Minibinder mutations against a cupin domain-containing protein

The binder covered a surface where the N-terminal loop of the target, a cupin domain-containing protein from the Terrabacteria group, lay beside several strand residues. The 87-residue minibinder met it with two helices. Structures and effects alike came from computation, not from experiment.

Target sequence: MFPVGNPNVAYEKYFTGRTFLAPLTSGQSMGVANVTFIDGAHTFWHIHHGTCQILVAESGSGYVQIWGQEPVELIPGVVFTVPEGVKHWHGAAPGKMMQHLSIMQSNSEVSTEWLEPVDAKFFESLRK

Starting binder: GDDDEDDSGFKTVTVKEFVDTLTDLLLKLKKKEVKGTKVVNLKFKPDTDPELPKDLYELFKRAYKQNGIKNFKMSLKGRKFRLEVKQ

Predicted starting complex, target first:
Amino acid sequence: MFPVGNPNVAYEKYFTGRTFLAPLTSGQSMGVANVTFIDGAHTFWHIHHGTCQILVAESGSGYVQIWGQEPVELIPGVVFTVPEGVKHWHGAAPGKMMQHLSIMQSNSEVSTEWLEPVDAKFFESLRK
Amino acid sequence: GDDDEDDSGFKTVTVKEFVDTLTDLLLKLKKKEVKGTKVVNLKFKPDTDPELPKDLYELFKRAYKQNGIKNFKMSLKGRKFRLEVKQ
């Protein structure tokens, strides 16, 4: 099992709920991190410029959703690639915990554009 | 603070309150802002998803260890969680 890491203080203003972030690589062109989403925590809508984002579901239950599409469930073993430049969000399902790896390029041409929060009523509707 | 209002020495909390309490304490411990021994006695509300207390206990036990907190003891008995930590 991967490290849990530190409380995600640096990005908490772009997340709903509490998360932990464990960078697993440093100083390389590809970045790998383990992210732990607690009790329905999830990102705001966002876009990664200059890279895709590969999500590797490790534990628990969650979702990734591309803007304009239905959410895709993240359960252990699911690998989902968010294409470069595509608006999306991801995190734990309502009332659940979830961990996934995040794999992206890590260089000076990569940036993240943070957008609006996921609508709370819509998010709650995903509760099983 | 004087936040101990429970009926058995434990403060009854929601999952959110539990997570916030443990996370905020971890951050203070990392900053060396806690003096001496701190004891936290929390009781999950009865309507808490029965799987969550154990999952959260294991998560925070790992998180505390991995964040370099050396002198702590955590226990979970049913819905009653106890943490004792020394700096």

Binder helix 1 ran past the target's P7, V9, R18 and D39, while helix 2 covered its residues 1 to 6, F20, T36, I38 and M97. Each variant was built on and compared with the reference, the best design so far.

Variant 1. With R to E at position 62, the complex was predicted to form less readily. In helix 2, R62 had rested against target M1 and V4 and hydrogen-bonded to the F2 backbone. The shorter glutamate only grazed V4 and could not donate that bond. A new bond from binder Q66 to the target's G5 backbone apparently did not compensate.

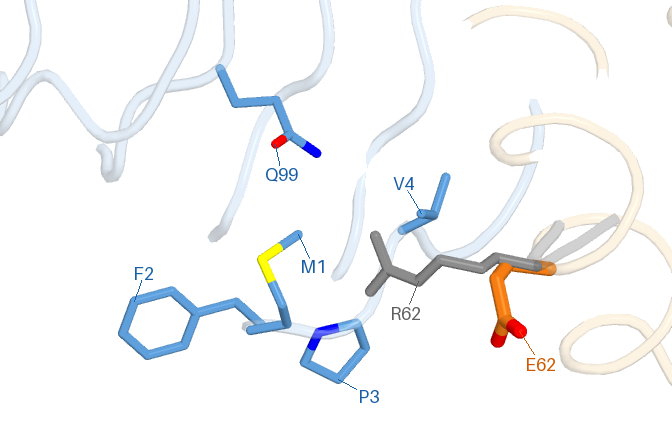
R to E at position 62 near target M1, F2 and V4, with the old side chain gray, the new one orange and target residues blue. Each close-up shows one of several predicted models, with close polar atoms joined by dashes; the text follows the consensus of the predictions, so the two can differ.

Variant 2. Here D to P at position 24 and Q to R at position 66 sharply lowered predicted binding. D24 had formed a salt bridge with target R18, while Q66 had touched target P3 and V4 and hydrogen-bonded to the V4 backbone. No reliable pose emerged. Proline may have distorted helix 1, but either mutation could have been responsible.

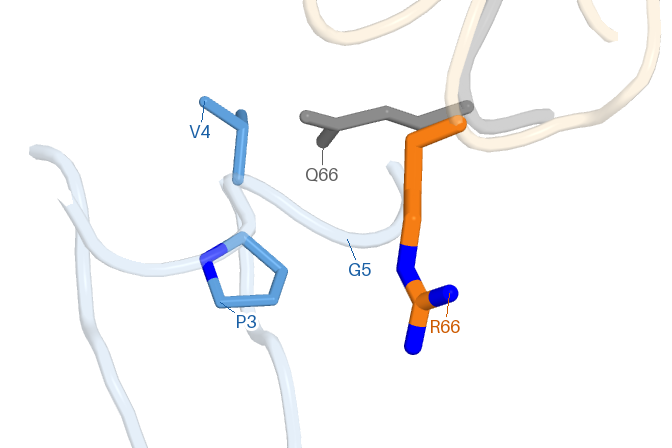
Q to R at position 66, with target P3, V4 and G5.

Variant 3. D to E at position 20 with L to M at position 56 was expected to impair binding severely. D20 had made a salt bridge to target R18, which the longer glutamate hardly reached. M56 kept the leucine's contact with target M97 and added I38, but binder T23 lost R18 and binder L52 lost M97. The missing salt bridge was a plausible cause, though it was not tested alone.

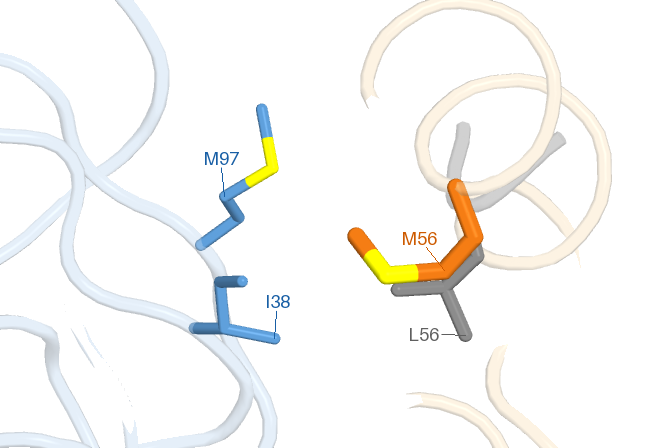
L to M at position 56, with target I38 and M97.

Variant 4. The variant with D to E at position 4 and E to K at position 33 was modelled to bind about as tightly as the reference. Both loop positions lacked steady target contact before and after, which probably explained why even a charge reversal mattered little.

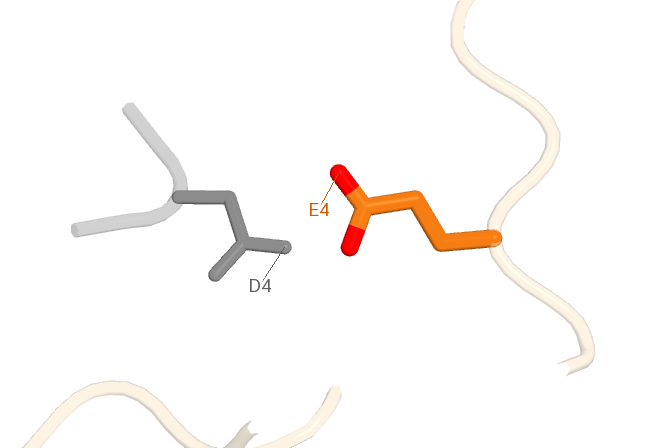
D to E at position 4, with the old binder laid onto the new pose and no target residue close enough to draw.

Variant 5. For D to Q at position 20 with L to W at position 56, the predicted binding outlook was strongly negative. The binder could not be placed with confidence. Glutamine removed a charge that had paired with target R18, and tryptophan may have crowded the leucine's place against target M97. The two effects could not be separated.

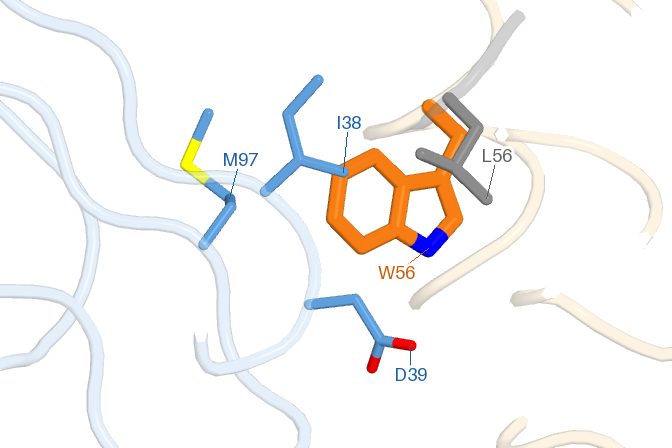
L to W at position 56, with target I38, D39 and M97.

Variant 6. The K to D mutation at position 30 left predicted affinity about unchanged. The lysine's hydrogen bond to target N6 disappeared, and the aspartate found no steady partner. Binder N67 gained a bond to N6, perhaps offsetting the loss.

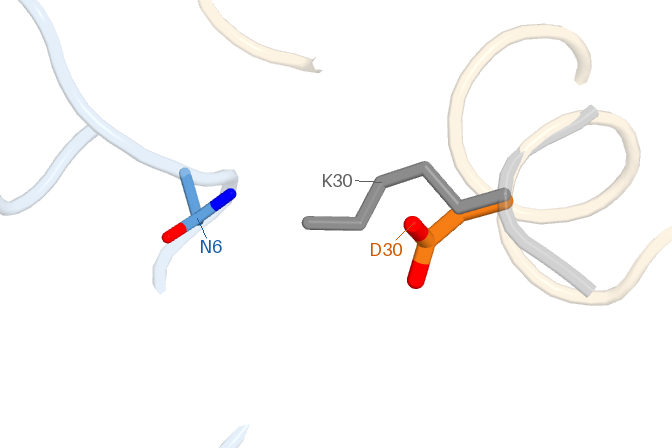
K to D at position 30, with target N6.

Variant 7. With L to Y at position 59, the complex was expected to form far less readily. From helix 2, leucine had nestled among target V4, T36, I38 and M97. Tyrosine kept only M97 and reached Q99 instead. Its polar hydroxyl may have been hard to accommodate in this mostly nonpolar patch.

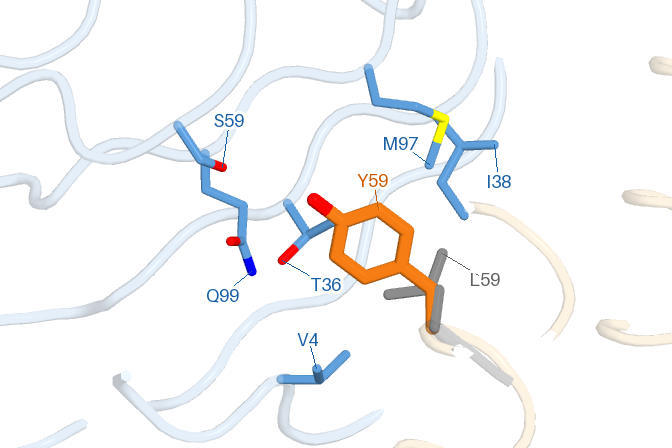
L to Y at position 59, with target V4, T36, I38, M97 and Q99.

Variant 8. Here Q to R at position 66, on its own, greatly lowered computed binding. Arginine lay against target P3 and G5 but lost the glutamine's packing and backbone hydrogen bond at V4. Binder L59 gained target F20, and the bond to target N6 passed from K30 to N67. The glutamine's fit to the loop seemed important, and its loss could have sufficed to explain variant 2.

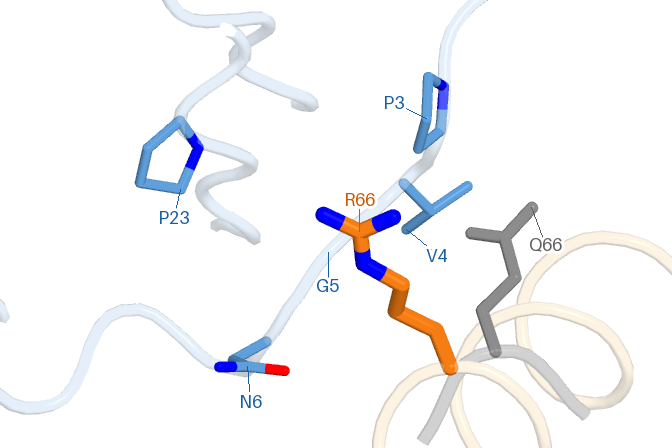
Q to R at position 66, with target P3, V4, G5 and N6.

Variant 9. N to T at position 67 was predicted to impair binding. Asparagine had hydrogen-bonded to the target's G5 backbone and touched N6, whereas threonine, probably too short, made no steady contact. Binder Q66 picked up a bond to G5 and L59 reached target F20, but binder L27 lost target V9.

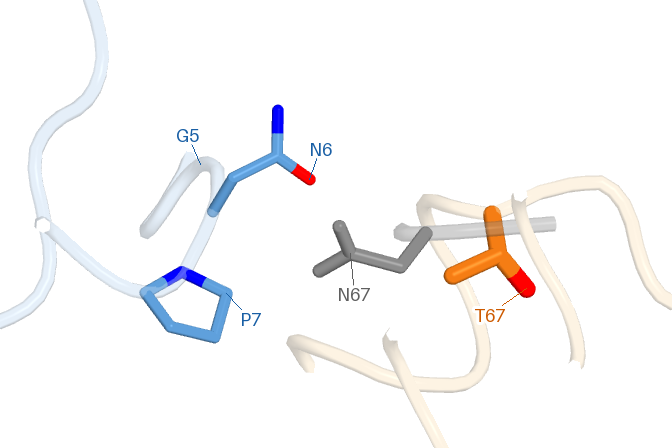
N to T at position 67, with target G5, N6 and P7.

Variant 10. The variant with D to H at position 24 was modelled to bind less tightly than the reference. The salt bridge to target R18 was lost, and histidine made no lasting contact in its place. This suggested that R18 favored a negative charge here.

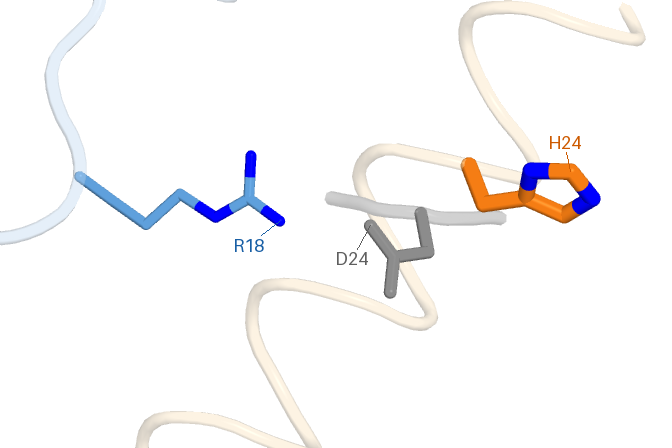
D to H at position 24, with target R18.

Variant 11. For P to E at position 50 with L to V at position 59, the computed binding outlook was very poor. Loop position 50 had no steady target contact in either form. The smaller V59 kept target T36 and M97 but lost V4 and I38. Underfilling this patch was the likelier cause, although removing the proline could have contributed.

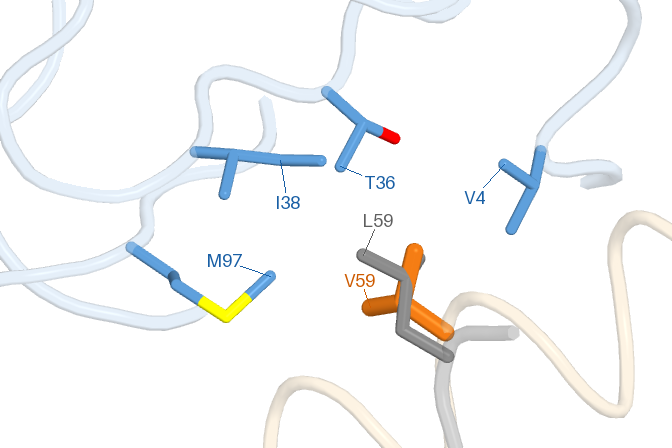
L to V at position 59, with target V4, T36, I38 and M97.

Variant 12. The V to S mutation at position 15 boosted predicted affinity. In helix 1, valine had pressed a nonpolar side chain against target D39. Serine offered a hydroxyl and hydrogen-bonded to it, presumably a better match for a carboxylate. This variant became the reference.

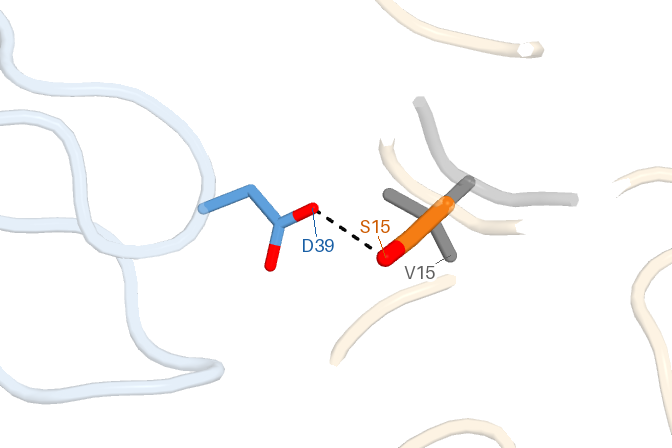
V to S at position 15, with target D39.

Variant 13. With K to R at position 80, the complex was predicted to form about as readily. This strand position kept its positive charge, and neither side chain engaged the target steadily. The reference retained lysine.

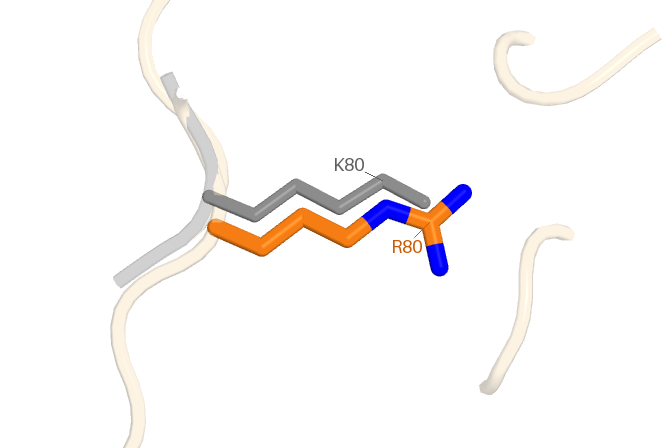
K to R at position 80, with no target residue close enough to draw.

Variant 14. Here L to I at position 27 raised modelled binding. Both side chains sat against target P7 and V9, while elsewhere binder T23 lost target P7 and binder L52 lost target M97. The contacts did not explain the gain. I27 joined S15 in the new reference.

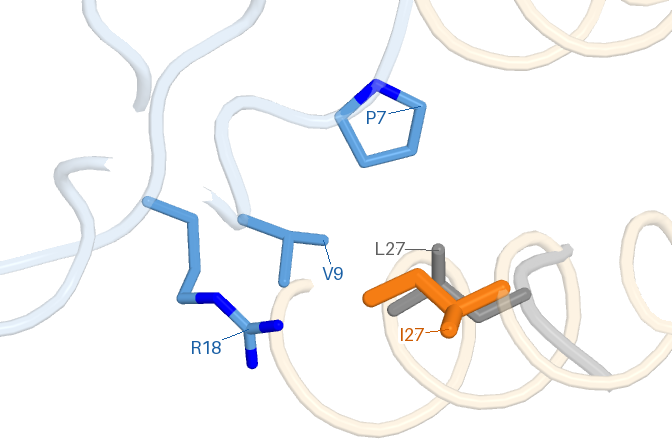
L to I at position 27, with target P7, V9 and R18.

Variant 15. V to P at position 19 with L to E at position 26 was expected to impair binding badly. V19 had contacted target R18 and I38, and L26 had covered target P7 and F20. The variant yielded no trustworthy pose. A proline within helix 1, a charge against nonpolar rings, or both could have been the cause.

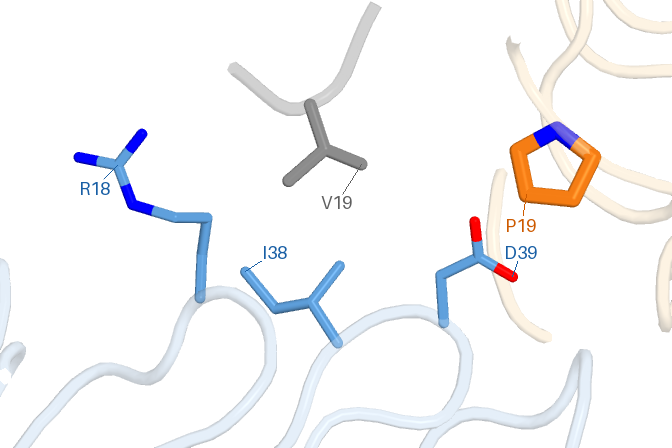
V to P at position 19 near target R18, I38 and D39, with the variant laid onto the earlier design's pose.

Variant 16. The variant with D to E at position 55 and L to F at position 59 was predicted to bind more tightly than the reference. Position 55 only brushed target M97 in either form. F59 kept target V4, T36, I38 and M97 and added F20, while binder T23 regained target P7 and Q66 stopped packing against V4. Phenylalanine plausibly filled the patch without the burden of tyrosine's hydroxyl, though its share of the gain was not isolated. Both mutations were kept.

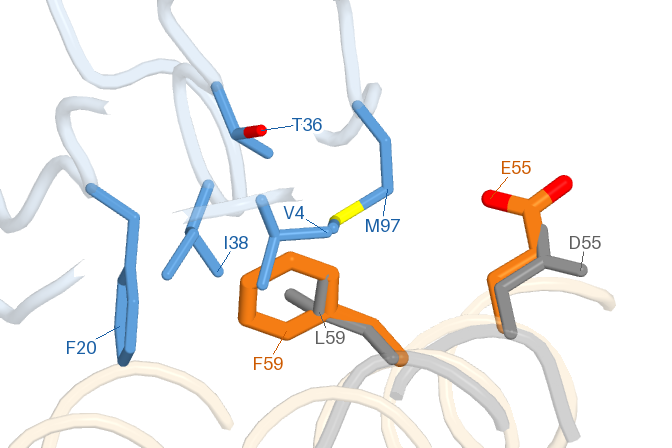
L to F at position 59 and D to E at position 55, with target V4, F20, T36, I38 and M97.

The best design overall was variant 16, carrying S15, I27, E55 and F59. It was predicted to bind far better than the start, with a confidently modelled interface.

Final binder: GDDDEDDSGFKTVTSKEFVDTLTDLLIKLKKKEVKGTKVVNLKFKPDTDPELPKELYEFFKRAYKQNGIKNFKMSLKGRKFRLEVKQ

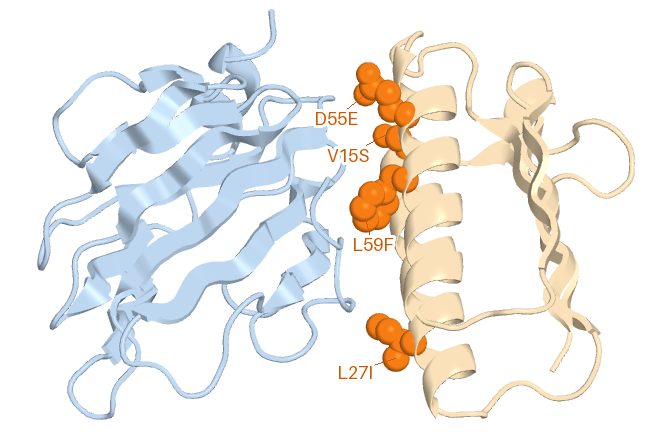
The final complex, with the target pale blue, the binder pale orange and side chains that differ from the start as orange spheres.

On helix 1, the predictions favored serine at 15 for target D39, aspartates at 20 and 24 for target R18, and isoleucine at 27 against target P7 and V9. The support for D20, and for keeping nonpolar V19, L26 and L56, came only from paired mutations. On helix 2, they favored a large, fully nonpolar side chain at 59, best phenylalanine alongside E55, with R62, Q66 and N67 hydrogen-bonding to the backbone of the target's N-terminal loop. They argued against tyrosine at 59, losing those backbone bonds or the salt bridges and, less certainly, valine at 59 or proline in helix 1. Binder positions 4, 30, 33 and 80 tolerated the mutations tried.